The target, a STAS domain-containing protein, has the sequence: MPVLKIGRVLLVSIQTDLDDRAVLDLQEDLSERVVTSGAAGVVIDISALEIVDSFVGRMLATIAAVSRLLGAETVVVGMRPPVAMTLVELGLSLPGVRTALNLERGLVLVRRLSAETE

The starting nanobody has the sequence: QVQLQESGGGLVQPGGSLRLSCTASESLSDIYAMGWYRQISGKERELVARIYMDDGSTDYSDSVKGRFTITRDNTKNTVYLQMNSLKRGDTAVYYCNALPFEGDLIENIWGQGTQVTVSS

Structure prediction before any mutation:
């Protein structure tokens, strides 16, 4: 799954058919890219997810936790309202994860958060 | 932080009607979903009705379907629960609920609750 760089921000889109191996590969690739690029932010677009479970929730939390330790802010964009309600109902904690309606707003938010920490 | 202001509870006879209101401190466009839960004495809080802000679709519990209607007014940042044909079993504390999309994802926001009592 490609990780794109836009300025100091890494962008990744999550596919609807993401299997366990692809998720682990993404976590590894994204963490490496945060370190090597010195990224200040990560935007994760999940607009393609129709179903969410604890595995997806843990993936998002892990990415956010690792990125935070490396000095990068994480914003999730494109979350559908039923997906958001499912995460709440599962009791999944996503500390350090902010949300925005869409990619455009997510990029604005992550740049603002990154500027505040520099 | 989104804050919720509820109103509209009270005492009503069986077969009567009430309308609950819940006003959000922020635009409804910044909210994934709003709705009502209720807590019947001695029981856990349960969903009554929910409206999703992206397309206006709604969920109702089976016990209220056909009798209760949830609607929204985006210009007033307000969601309404019209409760018709009330039964004694509808007696409960009703809580407005919102899930805003700005901030931490997992944080539901709750109103203070309003008592609805159906008694003759």
């Amino acid at each position: 799954m490609p990780v794109l760089k836009i300025g100091r921000v890494l962008l990744v889109s999550i596919q609807t058919d993401l299997d366990d191996r692809a998720v682990l590969d993404l976590q590894e690739d994204l963490s490496e890219r945060v370190v090597t690029s010195g990224a200040a932010g990560v935007v994760i677009d999940i607009s393609a997810l129709e179903i969410v479970d604890s595995f997806v929730g843990r993936m998002l939390a892990t990415i956010a936790a690792v990125s935070r330790l490396l000095g990068a802010e994480t914003v999730v964009v494109g979350m559908r309202p039923p997906v958001a309600m499912t995460l709440v109902e599962l009791g999944l904690s996503l500390p350090g994860v902010r949300t925005a309606l869409n990619l455009e707003r997510g990029l604005v938010l992550v740049r603002r958060l990154s500027a505040e920490t520099e | 932080q989104v804050q919720l202001q509820e109103s509209g509870g009270g005492l009503v006879q069986p077969g009567g009607s009430l309308r609950l209101s819940c006003t959000a401190s922020e635009s409804l466009s910044d909210i994934y979903a709003m709705g009502w839960y209720r807590q019947i004495s001695g029981k856990e809080r349960e969903l009554v009705a929910r409206i999703y802000m992206d397309d206006g679709s709604t969920d109702y519990s089976d016990s209220v379907k056909g009798r209760f209607t949830i609607t929204r007014d985006n210009t007033k940042n307000t969601v309404y629960l019209q409760m018709n044909s009330l039964k004694r079993g509808d007696t409960a504390v009703y809580y407005c609920n919102a899930l805003p999309f700005e901030g931490d994802l997992i944080e539901n926001i709750w109103g203070q609750g309003t008592q609805v009592t159906v008694s003759s």

Residues are numbered sequentially along each chain, not by an antibody convention. All structures and outcomes here are computed predictions, with effects judged at the modelled interface rather than measured.

The site is a largely hydrophobic target surface running from M79 through the helical residues P81 to E89, continuing into a loop (L92 to L94) and a strand around T99. The binder's CDR1 rests Y32 against target M79, P81 and A84. Its CDR2 places Y52 and D54 at the prolines and pairs R50 with target E89. Its CDR3 reaches across helix, loop and strand.

Trial 1 makes the CDR3 edit D104G, and the interaction is predicted to keep the strength of the starting design. The aspartate only grazes target V97, and glycine only grazes V97 and R98, so there seems little to lose. Nearby, binder I106 takes over contacts with target M79 and T99 from binder L105. The starting sequence remains the working design.

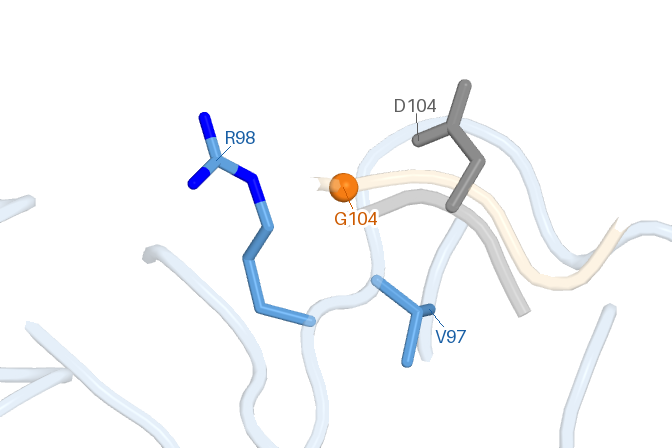
D104G beside target V97 and R98, with the old side chain in gray, the new in orange and target residues in blue. In every panel, a dashed line is a polar contact in that particular model; some don't hold up in repeat predictions, and the text doesn't count them.

Trial 2 combines Y32G+Y52F+I106L, a step backward in predicted binding. The variant cannot be placed reliably on the target. Glycine removes the CDR1 ring that covers target M79, P81 and A84, a plausible cause, although the edits cannot be separated.

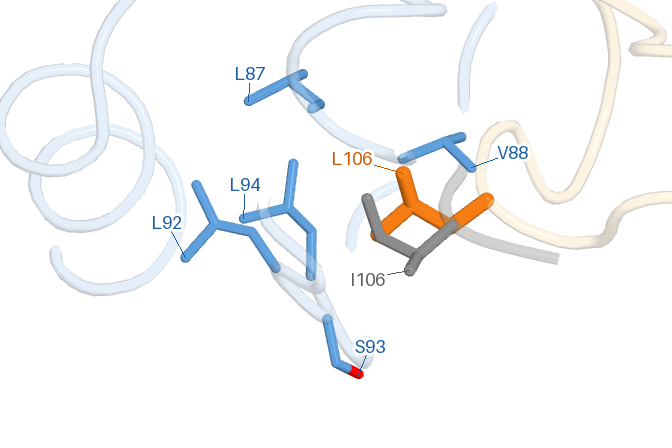
I106L with target L87, V88, L92, S93 and L94.

Trial 3 tests I106F, which is predicted to be beneficial for binding. In CDR3, the isoleucine lies against target L87, L92, S93 and L94. Phenylalanine keeps L87 and L94 and extends to M79, A84, V88 and T99. Its broad nonpolar ring probably fills the space between helix and strand better than a short branched chain does. Binder L105 gives up its packing, while binder Y32 gains a hydrogen bond to target T99. This variant becomes the working design.

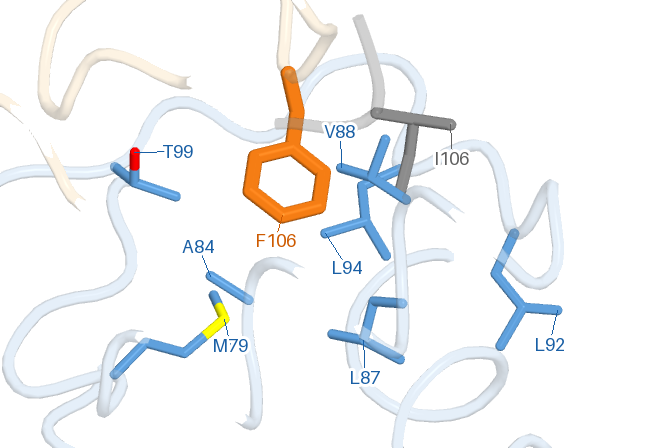
I106F among target M79, A84, L87, V88, L92, L94 and T99.

Trial 4 returns to D104G, and one would expect this variant to bind more weakly than the working design. With F106 present, the binder's aspartate forms a salt bridge with target R98, which glycine cannot replace. The same edit thus appears costly once the side chain has a charged partner.

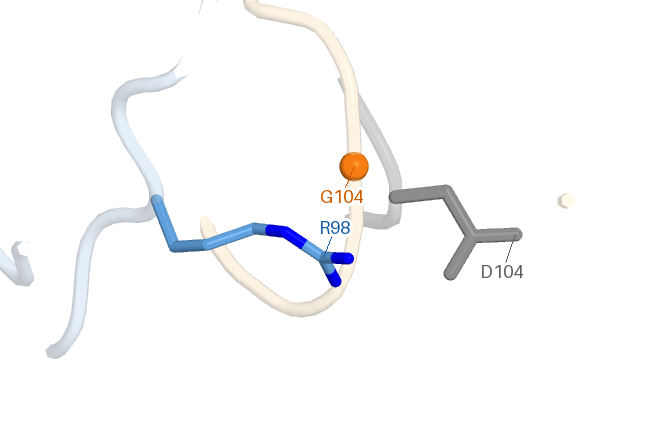
D104G beside target R98.

In trial 5, with Y52F alone, predicted binding suffers greatly. The CDR2 tyrosine packs against target P81, P82 and M85, whereas the variant has no dependable pose. Only a hydroxyl is removed, and it has no identified hydrogen bond to the target, so the contacts leave this loss unexplained.

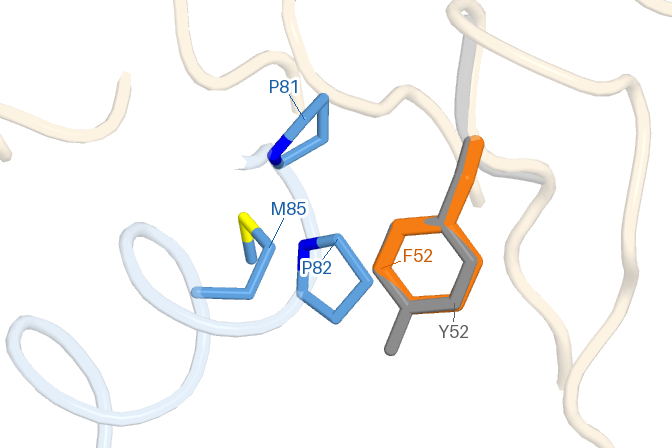
Y52F with target P81, P82 and M85, the variant laid onto the earlier design's pose.

Trial 6 introduces Y52V+D54W, and the modelled interaction loses much of its strength. No convincing complex emerges. Valine may be too short to cover target P81, P82 and M85, or tryptophan too bulky for the aspartate's place beside P81.

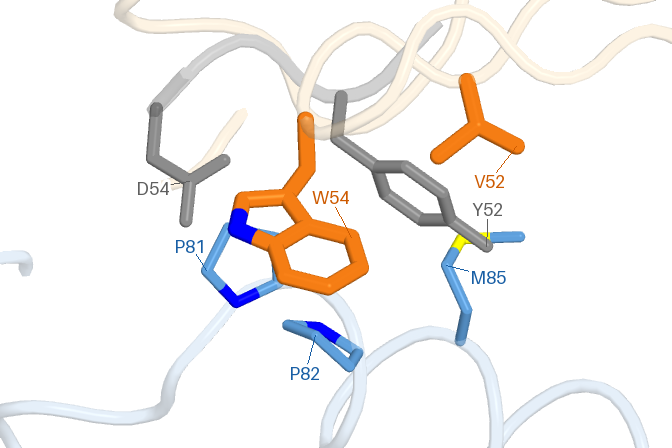
Y52V+D54W with target P81, P82 and M85.

Trial 7, R50Y+Y52I+F101V, is a long step backward in predicted binding. The binder shifts: Y50 lies on target P81 and P82, and I52 on target P81 and L101. The salt bridge from binder R50 to target E89 disappears, as does the original packing of binder Y32. Binder V101 makes no lasting contact, where phenylalanine had a backbone hydrogen bond to target T99 and touched L101. New contacts elsewhere apparently fail to compensate.

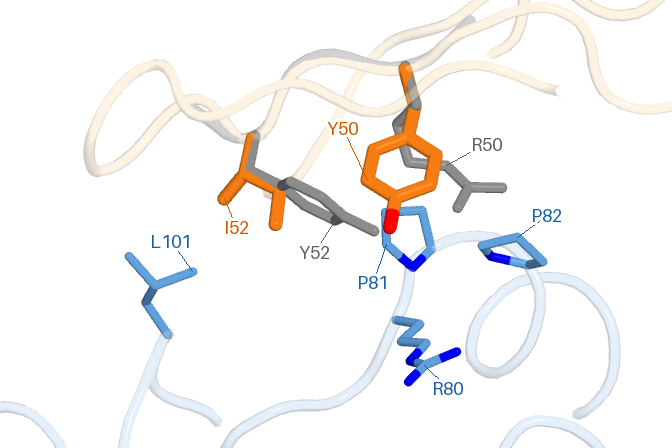
Y52I and R50Y with target R80, P81, P82 and L101, the old binder laid onto the new pose.

Trial 8 pairs F101T+G103A in CDR3, and the predicted effect on binding is beneficial. Both positions keep their backbone hydrogen bonds, binder 101 to target T99 and binder 103 to target R98. Threonine still touches target L101, so a ring seems unnecessary here. Alanine may stiffen the loop, but the contacts show no clear source for the gain, and binder Y32 even loses its hydrogen bond to target T99. Both edits enter the working design.

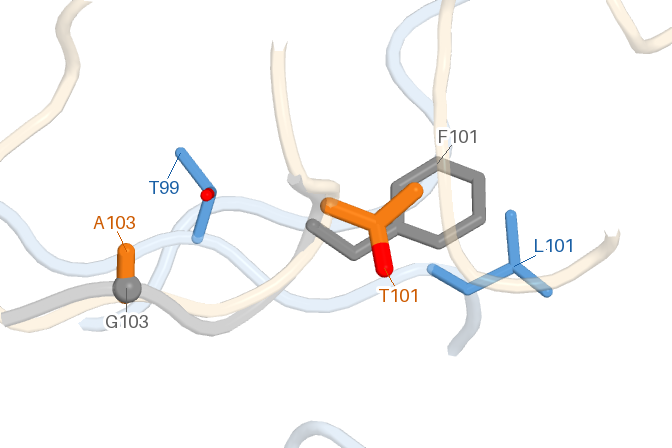
F101T+G103A with target T99 and L101.

Trial 9 tests Y32R+F106G+N108G, which one would expect to bind far more weakly. The glycines merely brush the target, leaving the hydrophobic patch under binder F106 largely uncovered. Arginine keeps target P81 and hydrogen-bonds to the M79 backbone, but loses A84. Binder E102 gains salt bridges to target R105 and R112, yet these seem a poor exchange for the lost packing.

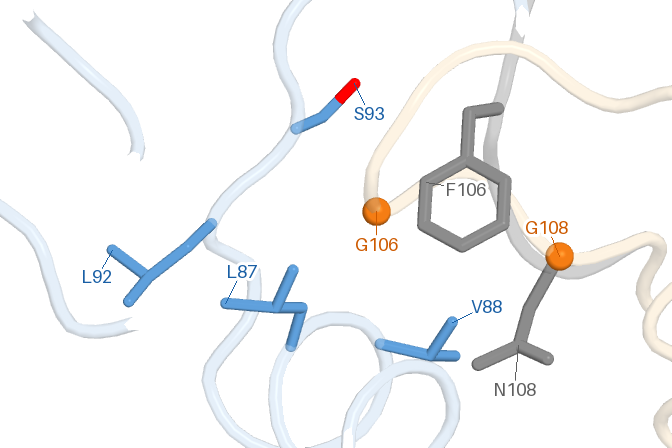
F106G and N108G with target L87, V88, L92 and S93, the old binder laid onto the new pose.

In trial 10, Y32I, predicted binding suffers severely, and the variant finds no reliable placement. This single edit suggests that hydrophobic character is not enough at this CDR1 position. Target M79, P81 and A84 appear to need the reach and flat face of tyrosine.

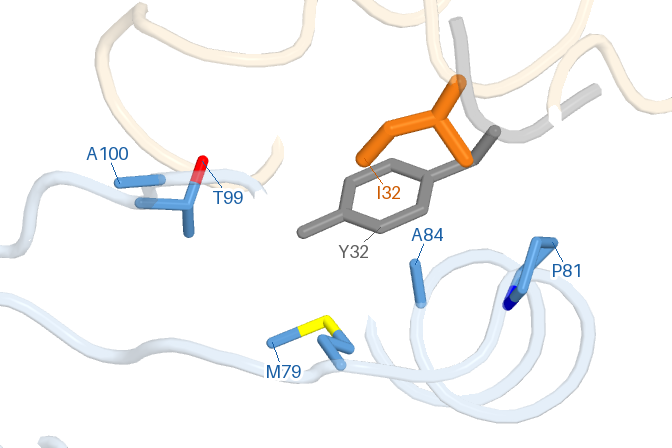
Y32I with target M79, P81, A84, T99 and A100.

Trial 11 makes E102Q, and the predicted interaction weakens sharply, with no trustworthy pose. The CDR3 glutamate only skims target T99, A100 and R105, so direct contacts do not account for the loss. Its negative charge may matter near the target's arginines, since glutamine is similar in shape but neutral.

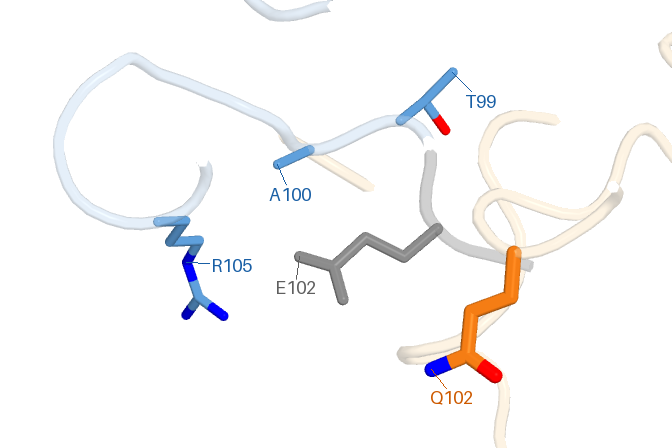
E102Q with target T99, A100 and R105.

Trial 12, Y32S+Y52F+D54E, is a major step backward in modelled binding. All three positions border target P81, and the altered binder has no well-defined pose. Replacing Y32 with a small polar residue is a likely contributor, given the result with isoleucine.

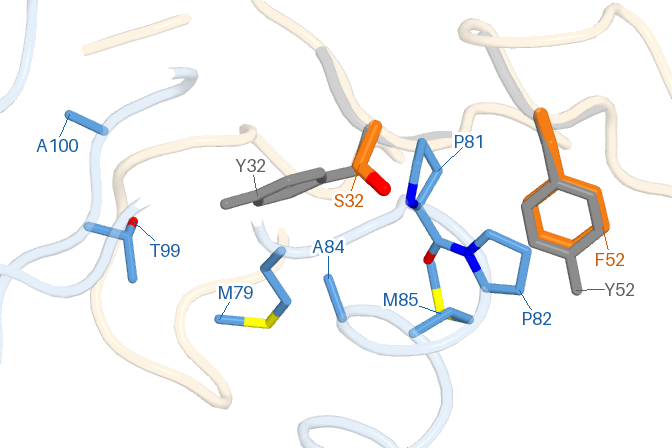
Y32S and Y52F with target M79, P81, P82, A84, M85, T99 and A100, the variant laid onto the earlier design's pose.

Trial 13 introduces Y52M+D54V, predicted to be highly detrimental to binding. The binder again lacks a credible placement. Flexible methionine may cover target P81 and P82 less well than a ring does, though losing the binder's aspartate could also matter.

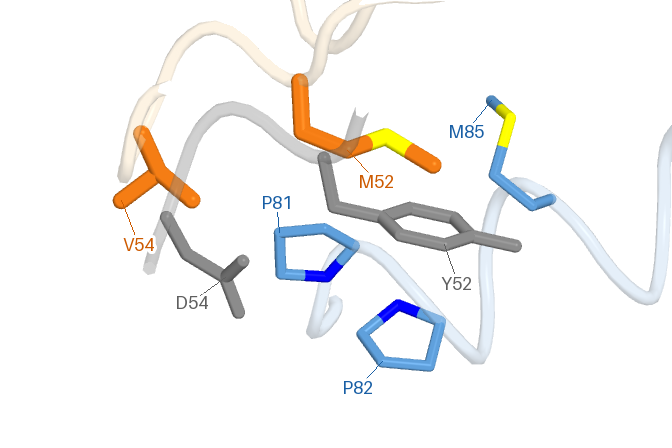
Y52M+D54V with target P81, P82 and M85.

Trial 14 repeats Y52F, and one would expect the variant to bind about as tightly as the working design. Phenylalanine keeps target P81 and P82 and adds M85, so the hydroxyl looks dispensable here. The contrast with trial 5 may reflect the changed CDR3 or uncertainty in the prediction. The edit is not retained.

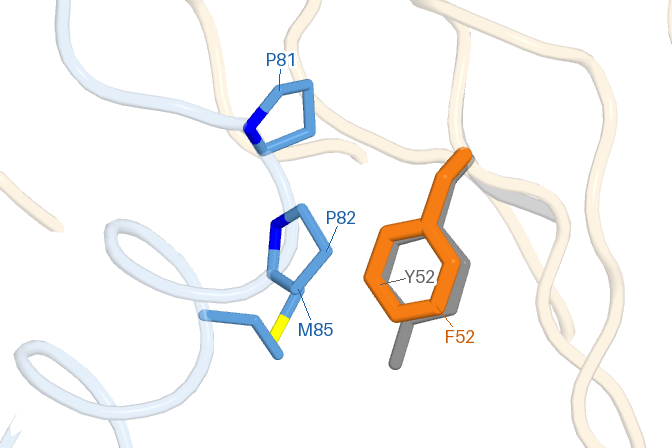
Y52F against target P81, P82 and M85.

In trial 15, with Y52F+L105K+N108L, predicted binding improves. Binder F52 again adds target M85, while neither leucine nor lysine at binder 105 holds a steady contact. At the end of CDR3, N108 only grazes target M85 and V88, whereas leucine packs against both. Since Y52F alone is neutral on this background, that nonpolar match is the likeliest explanation, but a contribution from L105K cannot be excluded. All three edits join the working design.

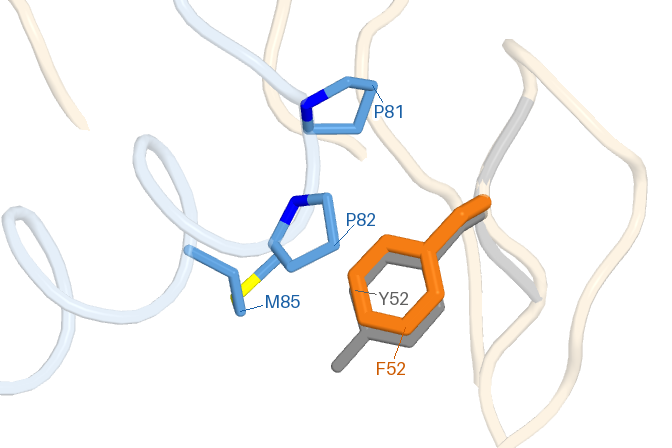
Y52F with target P81, P82 and M85.

Trial 16 combines Y32L+F52E, and the computed interaction loses a great deal of strength. No dependable pose remains. Both binder rings flanking target P81 are gone, and glutamate brings a charge to a nonpolar surface, so either edit could be responsible.

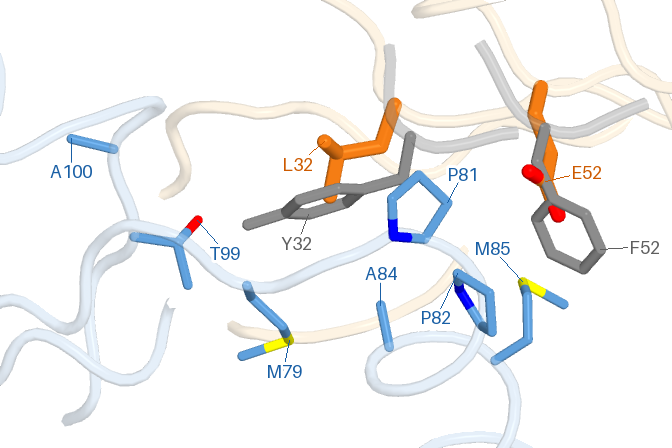
Y32L+F52E with target M79, P81, P82, A84, M85, T99 and A100.

Trial 17, L99F+F106T, is a large step backward in predicted binding, with no convincing complex. Binder L99 sits against target A84, M85 and V88, where a ring may crowd the helix. Threonine is probably too small and polar to replace binder F106 on the neighboring patch.

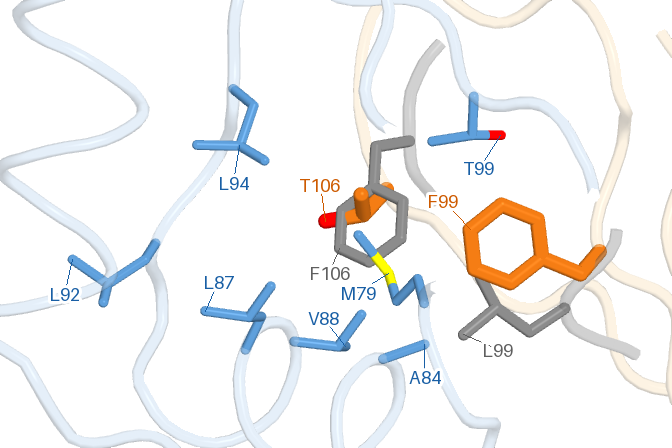
F106T and L99F with target M79, A84, L87, V88, L92, L94 and T99.

Trial 18 tests D30Y+F52S+L99G, predicted to be strongly detrimental to binding. The pose becomes uncertain. The edits remove a salt bridge from CDR1 to target R105 and strip side chains from the target helix at P81, P82, A84, M85 and V88. Their separate costs are unknown.

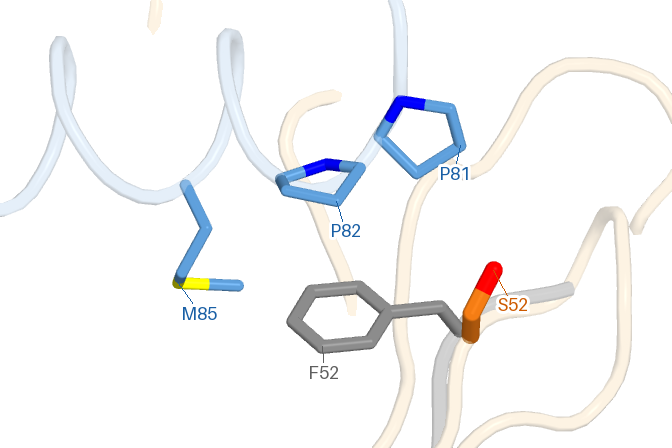
F52S with target P81, P82 and M85, the variant laid onto the earlier design's pose.

Trial 19 makes D104G+E107V, which one would expect to bind more weakly. Glycine trades the salt bridge with target R98 for backbone hydrogen bonds to target L94 and V97. Valine, like the glutamate before it, only grazes target V88. Binder Y37 and R50 also lose their polar links to target E89. Despite some new contacts, losing these charged partners probably explains the decline, consistent with trial 4.

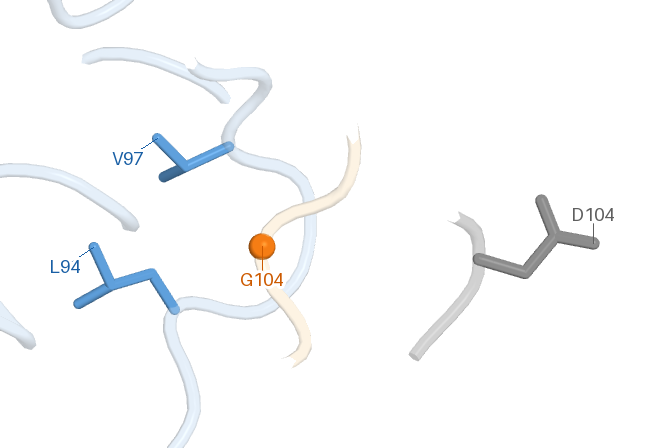
D104G with target L94 and V97, the old binder laid onto the new pose.

The best design is that of trial 15, carrying Y52F+F101T+G103A+L105K+I106F+N108L. It has a confidently modelled interface and is predicted to bind far better than the start.

Its sequence is: QVQLQESGGGLVQPGGSLRLSCTASESLSDIYAMGWYRQISGKERELVARIFMDDGSTDYSDSVKGRFTITRDNTKNTVYLQMNSLKRGDTAVYYCNALPTEADKFELIWGQGTQVTVSS

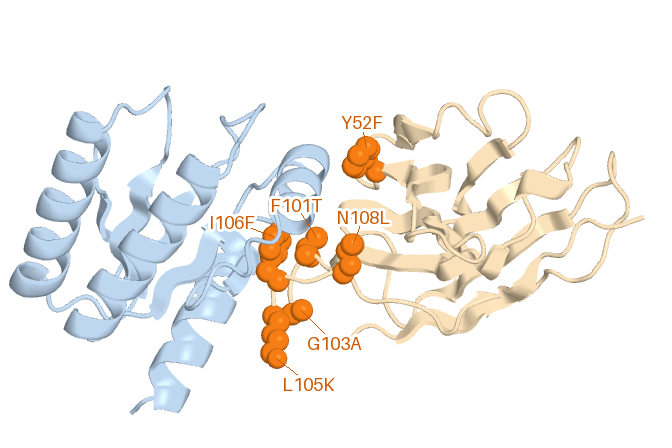
The final complex, with the target pale blue, the binder pale orange and side chains that differ from the start as orange spheres.

The predictions favor a binder that covers this target's hydrophobic surface with well-fitted side chains. Phenylalanine at binder 106 spans target M79, A84, L87, V88, L94 and T99, while leucines at binder 99 and 108 cover M85 and V88. The target's prolines appear to want aromatic neighbors: tyrosine at binder 32, and tyrosine or phenylalanine at 52. Along the target strand, binder T101 and A103 supply backbone hydrogen bonds without needing bulk.

Around this core, the models favor complementary charges, with binder R50 paired to target E89, binder D104 to target R98 and binder D30 to target R105. Framework Y37 also hydrogen-bonds to target E89, and binder E102 is best left acidic. The predictions argue against replacing the rings at binder 32, 52 or 106 with nonaromatic residues, or giving up an established salt bridge, even when new contacts appear elsewhere.